# Shaping a nanobody against a head-to-tail stopper

The target is a head-to-tail stopper, a kind of protein found where a bacteriophage's head joins its tail. The site is a largely hydrophobic stretch of strands and loops, with a charged arginine among them.

Target sequence, possibly a single domain: MLTNVSGKTEPLFTRDGRPGTDSYGEPTDRLEWDTDRVPLRRARLERGPSIVRELEGMTLAEDEAVLIVLRRWEPNPASVRVETDRDVWTLTSTPIVRVSLASGTHSVAKLKRLKVTS

Starting nanobody: QVQLQESGGGLVQAGGSLRLSCAASGSISGIFDAGWYRQAPGKQRELVAHSFFDGRTDYADSVKGRFTISRDNAKNTVYLQMNSLKPEDTAVYYCNAFLLLRGGGFGDYWGQGTQVTVSS

Backbone model:
Amino acid sequence: MLTNVSGKTEPLFTRDGRPGTDSYGEPTDRLEWDTDRVPLRRARLERGPSIVRELEGMTLAEDEAVLIVLRRWEPNPASVRVETDRDVWTLTSTPIVRVSLASGTHSVAKLKRLKVTS
Amino acid sequence: QVQLQESGGGLVQAGGSLRLSCAASGSISGIFDAGWYRQAPGKQRELVAHSFFDGRTDYADSVKGRFTISRDNAKNTVYLQMNSLKPEDTAVYYCNAFLLLRGGGFGDYWGQGTQVTVSS
């Protein structure tokens, strides 16, 4: 049963985007990103291009990563960013939530680096 | 297009060994995790062994010490080495794999199963 993720961890956060409004109070199609970010608990980010032993055989580009969250987590990819102390990442698709006899419930997503912040 | 194909099943005497293979084909970038399940007649499907993304493995109590899951990531293949087989290991064995696809997503796939029969 998948009950925990092993290996190194770094602090992870999410930042939500919300539709902006025009001068009449109507929603636009531009997002406004929250000023504060929220800790993303029970999660691990596996960065490319280094193939760490645990993900040996998976091919990731330097600007790609895999995010594992030990719960059901299905944000809209367009309206969430995953942040570290060093960079900002976007989801390439909605996370796949898995519920299995082996692993219990967890969510897996591929990420793409949006920018480096430090 | 993406497929999992099991092989290596068959009839074996109690105390013998078999090695099952599960080959993944198609446009894939790699195996995130994979496992083996089995189902005997009149019973529910049960987890036999699992290989996690971080290299950990886990086994049903009934097979610990006798079965070993492994994988060859270069061949996109998962194995189940079954030693000291017992008649109660008789079942259809199914492979499951969660694969990273070349287009950037993930997919969860099952094979069609391979029969293992252990005679006393």

Numbering is sequential along each chain, with no antibody scheme applied. Structures and outcomes alike come from computer prediction, not laboratory measurement.

Initially, the binder's Phe32, Phe53, Phe98, Leu100 and Phe106 cover hydrophobic target residues including Met58, Val66, Ile68, Ile96 and Val108. Its Asp33 and Asp108 form salt bridges with target Arg98. Each step modifies the current lead, the best design so far.

## Step 1: Glutamate in place of Asp33, tyrosine in place of Phe53, leucine in place of Asp54, threonine in place of Arg56

This variant is predicted to bind more tightly and becomes the current lead. In CDR1, the longer Glu33 keeps the salt bridge to target Arg98. In CDR2, Tyr53 still packs on target Ile68 and adds hydrogen bonds to target Arg44 and Glu46, which phenylalanine, lacking a hydroxyl, cannot make. Leu54 rests against target Glu54, while position 56 remains peripheral. No single change can be credited.

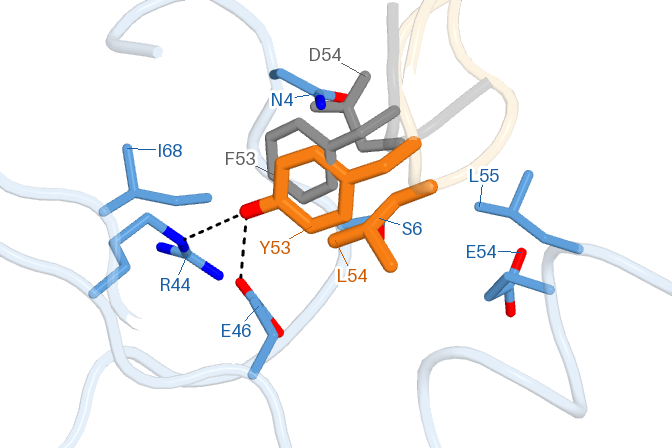
Tyrosine in place of Phe53 and leucine in place of Asp54 near target Arg44, Glu46 and Glu54, with old side chains gray, new ones orange and target residues blue. In every panel, a dashed line is a polar contact in that particular model; the discussion ignores those that don't recur across predictions.

## Step 2: Isoleucine in place of Thr56, tyrosine in place of Phe98

The pair underperforms badly in silico, and no reliable binding arrangement emerges. Thr56 only grazes the target, whereas Phe98 in CDR3 lies against target Ile96, Arg98 and Val108. A hydroxyl may fit poorly in that largely nonpolar setting.

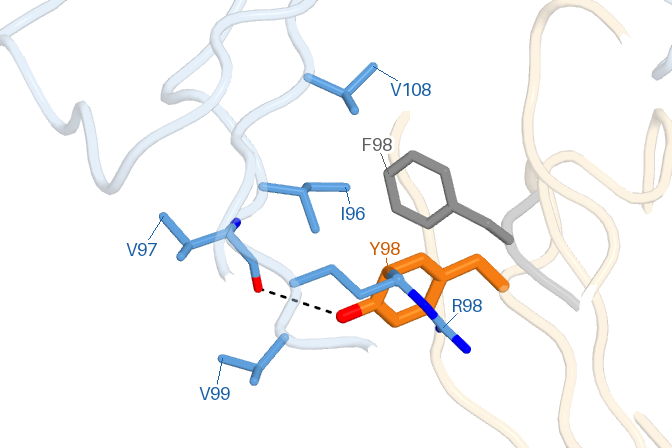
Tyrosine in place of Phe98, beside target Ile96, Arg98 and Val108.

## Step 3: Tyrosine in place of Phe32 and Leu54, glutamate in place of Phe98, leucine in place of Gly104

Predicted binding is far weaker, and the model cannot place the binder convincingly. Phe32 in the current lead covers target Met58, Val66 and Ile68. Adding a hydroxyl there and a charge at 98 plausibly disturbs two hydrophobic contacts at once.

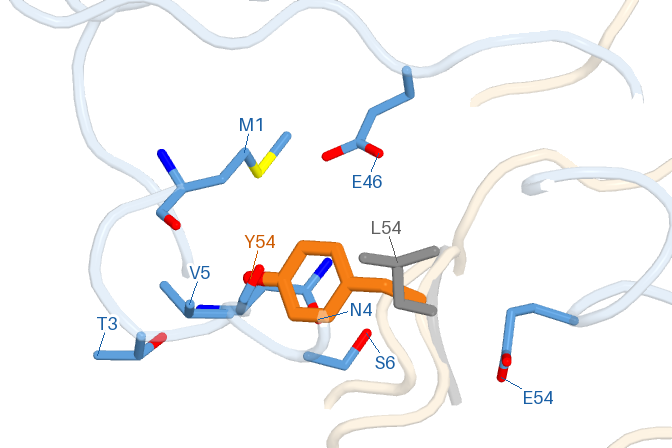
Tyrosine in place of Leu54, overlaid on the earlier pose near target Val5, Glu46 and Glu54.

## Step 4: Serine in place of Gly30, threonine in place of Ile31, alanine in place of Leu54, isoleucine in place of Leu100

A much weaker binder is expected, with its placement uncertain. The two CDR1 residues only brush target Met58, but Leu100 in CDR3 packs on target Met58 and Leu60. Isoleucine branches nearer the backbone and might fit differently, though any of these changes could contribute.

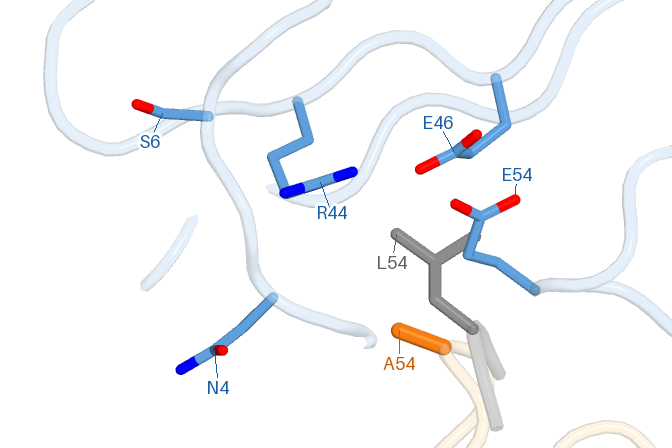
Alanine in place of Leu54, near target Glu46 and Glu54.

## Step 5: Glycine in place of Leu54 and Thr56

This design falls far behind in silico and has no dependable pose. Losing Leu54's contact with target Glu54 and Thr56's slight touch hardly explains so much. Two glycines may instead loosen the loop that presents Tyr53.

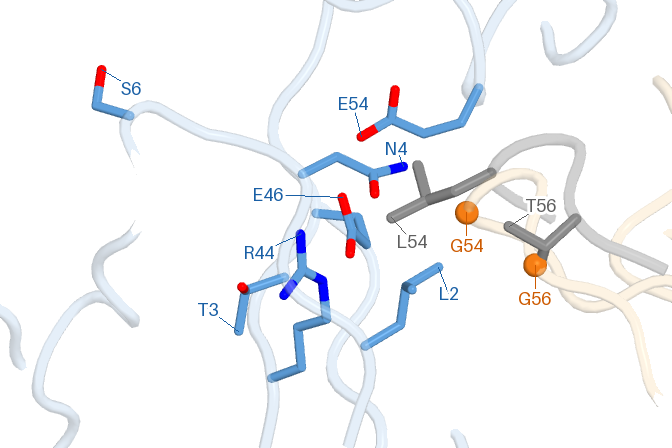
Glycine in place of Leu54 and Thr56, near target Asn4 and Glu54.

## Step 6: Serine in place of Glu33, asparagine in place of His50, valine in place of Leu54, methionine in place of Phe98

The variant is predicted to bind much more weakly, without a trustworthy complex. Serine cannot reproduce Glu33's salt bridge to target Arg98. The changes also remove the rings of Phe98 and of His50, which packs on target Ala102 from CDR2, so the cause is unresolved.

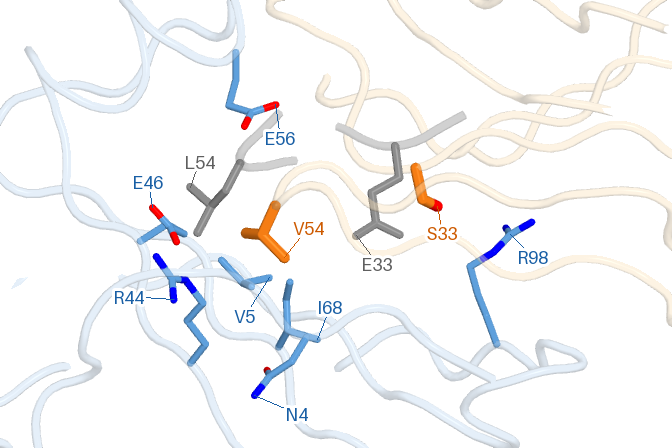
Valine in place of Leu54 and serine in place of Glu33, with target Val5, Glu46 and Arg98.

## Step 7: Threonine in place of Leu54 and Leu100

These changes underperform in silico. Position 54 shifts its contact from target Glu54 to Val5. The shorter, more polar Thr100 keeps target Met58 but loses Leu60. Nearby hydrogen bonds also disappear, from binder Ser29 to target Thr59 and from binder Asn73 to target Glu56.

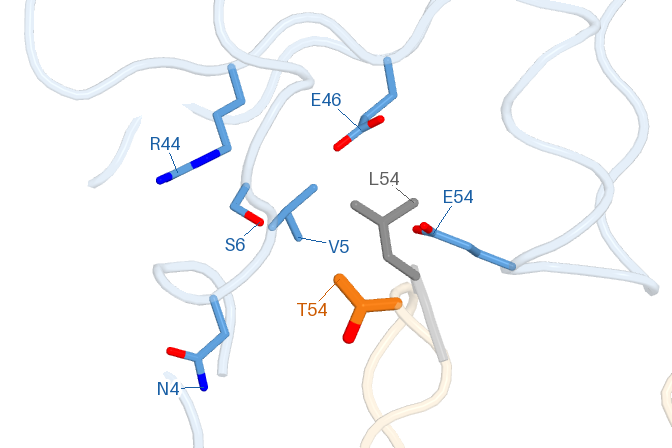
Threonine in place of Leu54, near target Val5 and Glu54.

## Step 8: Serine in place of Phe52, phenylalanine in place of Tyr53

Weaker binding is predicted, and the binder shifts. Ser52 loses the ring's packing on target Met1 and Asn4. Phe53 retains target Ile68 but gives up the hydrogen bonds to target Arg44 and Glu46. Binder Leu47 and His50 also leave target Ala102, suggesting that one or both original side chains help set the binder's orientation.

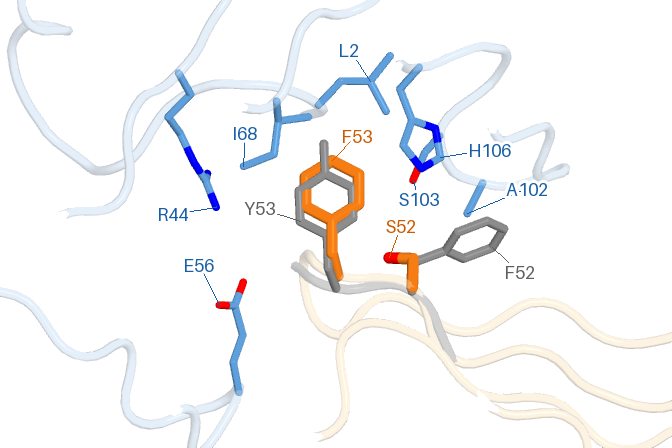
Phenylalanine in place of Tyr53 and serine in place of Phe52 near target Ile68 and Ser103, with the old binder overlaid on the new pose.

## Step 9: Glycine in place of Tyr53 and Leu54, phenylalanine in place of Gly104, serine in place of Asp108

The result is expected to be a far weaker binder, and its docking is unresolved. Tyr53's ring and hydroxyl are gone, as is the charge that pairs CDR3's Asp108 with target Arg98. A ring at 104, where glycine just grazes target Thr92 and Lys110, evidently does not compensate.

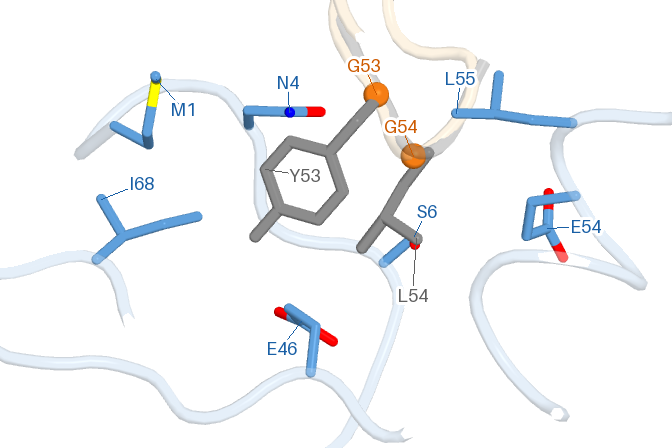
Glycine in place of Tyr53 and Leu54, overlaid on the earlier pose near target Glu46, Glu54 and Ile68.

## Step 10: Isoleucine in place of Gly30, aspartate in place of Phe98

This pair underperforms heavily in silico and adopts a different pose. Ile30 makes no consistent contact. Asp98 leaves the patch around target Ile96 and Val108 and forms a salt bridge with target Arg41. A charged group probably suits the original patch poorly, and a new salt bridge need not mean a better interface.

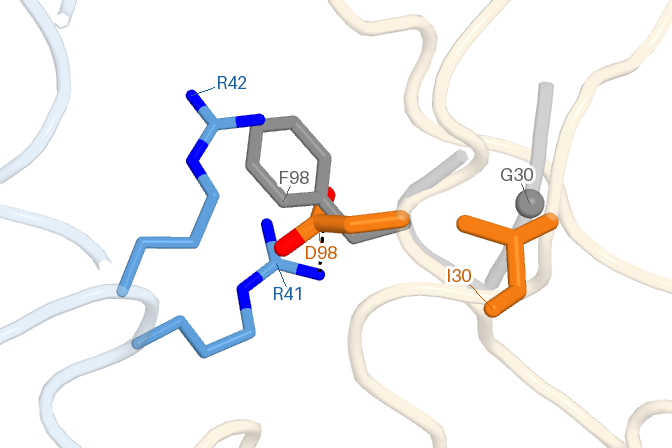
Aspartate in place of Phe98 and isoleucine in place of Gly30, with target Arg41 and Arg42 and the old binder overlaid on the new pose.

## Step 11: Tyrosine in place of Glu33, leucine in place of Tyr53

Predicted binding weakens sharply, leaving no credible pose. Tyr33 lacks the charge that complements target Arg98, and Leu53 has no side-chain group to hydrogen-bond with target Glu46. Either loss could matter.

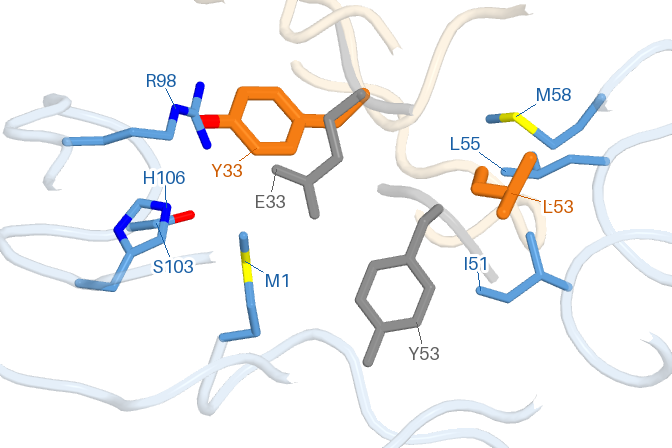
Leucine in place of Tyr53 and tyrosine in place of Glu33, overlaid on the earlier pose near target Leu55 and Arg98.

## Step 12: Tryptophan in place of Glu33, asparagine in place of Thr56

A far weaker binder is expected here too, with no firm placement. Because Thr56 makes so little contact, the likelier cause is exchanging the acid that pairs with target Arg98 for a bulky neutral ring.

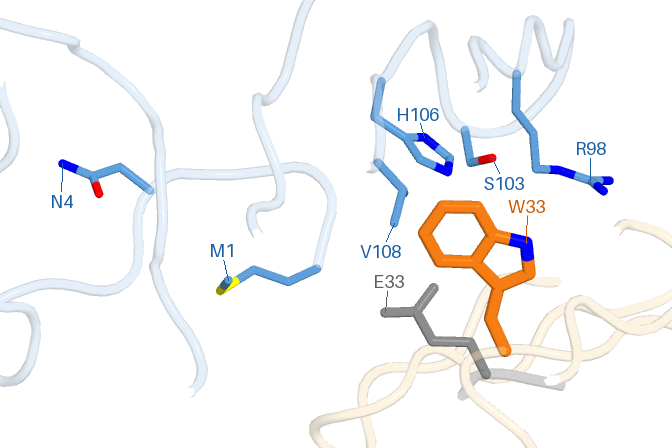
Tryptophan in place of Glu33, near target Arg98 and His106.

## Step 13: Aspartate in place of Gly104, valine in place of Phe106

The design is predicted to bind more weakly, in a shifted pose. Phe106 in CDR3 spans target Val66, Val108, Ala109 and Lys110, whereas the smaller valine packs only on target Ile96. Asp104 gains packing on target Thr92, but the binder's hold on target Ala102 slips. The surface under position 106 appears to need a broad side chain.

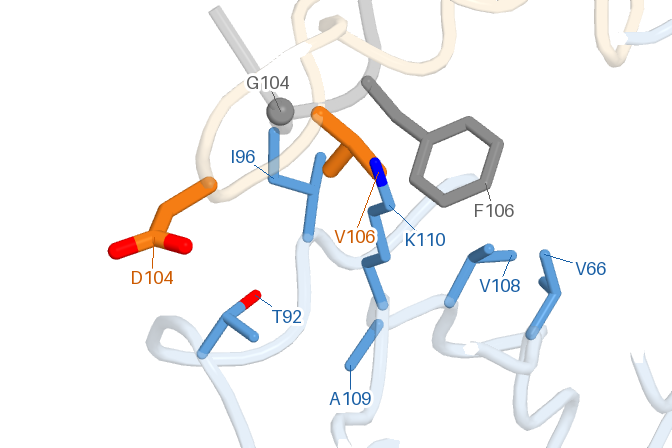
Valine in place of Phe106 and aspartate in place of Gly104, near target Thr92, Ile96, Val108 and Lys110.

## Step 14: Alanine in place of Gly30, isoleucine in place of Phe32, asparagine in place of Tyr53, valine in place of Phe98

In silico, the variant underperforms by a wide margin and finds no convincing pose. Three rings that pack against the target give way to smaller side chains. Isoleucine and valine are still hydrophobic, but may cover too little of the surface around target Val66 and Ile96.

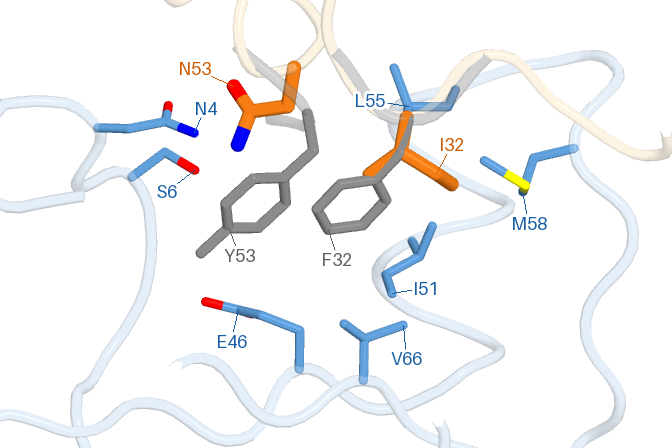
Asparagine in place of Tyr53 and isoleucine in place of Phe32, overlaid on the earlier pose near target Glu46, Met58 and Val66.

## Step 15: Threonine in place of Leu54, serine in place of Gly107

This pair is expected to give a stronger binder and becomes the current lead. Thr54 packs on target Val5 instead of Glu54. In CDR3, Gly107 only brushes target Ile96 and Ser107 makes no lasting contact, so the contacts do not clearly explain the gain. Thr54 also appears in step 7, which points to Thr100 as the likely liability there.

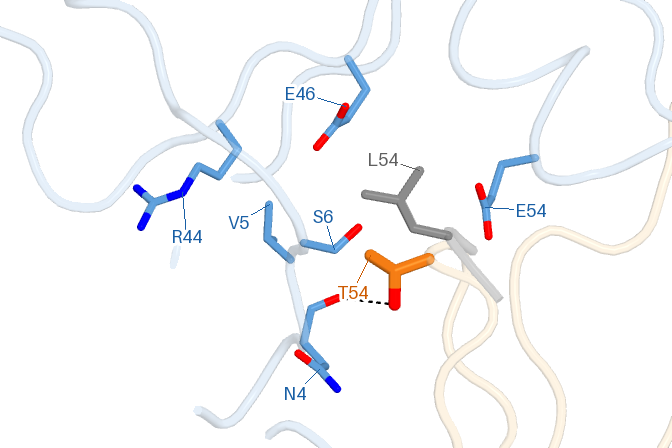
Threonine in place of Leu54, near target Val5, Glu46 and Glu54.

## Step 16: Valine in place of Phe32, tryptophan in place of Leu100

Much weaker binding is predicted, and the complex cannot be modelled with confidence. Both original residues pack on target Met58. Valine may leave a gap over target Val66 and Ile68, while tryptophan may crowd target Leu60.

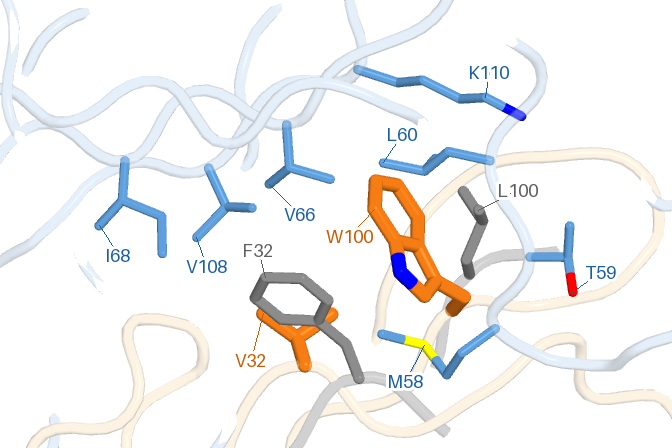
Valine in place of Phe32 and tryptophan in place of Leu100, near target Met58, Leu60 and Val66.

## The resulting design

The best design comes from step 15 and differs from the start by Glu33, Tyr53, Thr54, Thr56 and Ser107. It is predicted to bind far more tightly than the starting nanobody, with moderate confidence in the interface.

Final sequence: QVQLQESGGGLVQAGGSLRLSCAASGSISGIFEAGWYRQAPGKQRELVAHSFYTGTTDYADSVKGRFTISRDNAKNTVYLQMNSLKPEDTAVYYCNAFLLLRGGGFSDYWGQGTQVTVSS

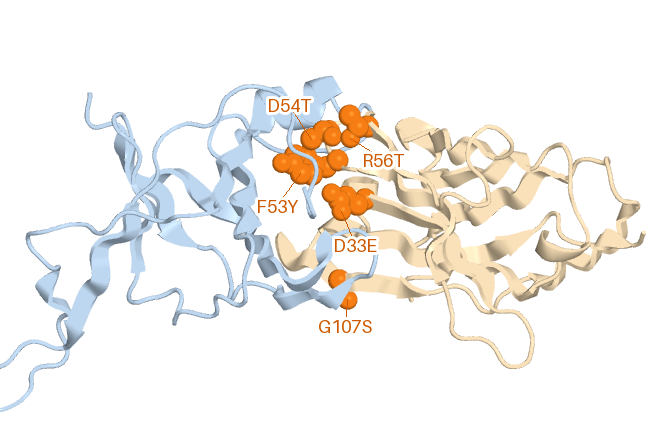
The final complex, with the target pale blue, the binder pale orange and side chains that differ from the start as orange spheres.

## What this target asks of a binder

The predictions favor phenylalanine at binder positions 32, 98 and 106, covering target Met58, Val66, Ile68, Ile96 and Val108, with Leu100 reaching target Leu60. They favor acids at binder positions 33 and 108 to pair with target Arg98, and tyrosine at 53 to combine packing with a hydrogen bond to target Glu46. Binder position 54 accommodates leucine or threonine. The framework's Tyr37 and Leu47, never varied, join His50 against target Leu101 and Ala102.

Since every step combines changes, these preferences are inferences. The predictions argue against shrinking the central rings or making them polar, removing the acids, replacing Leu100, and adding glycines to CDR2.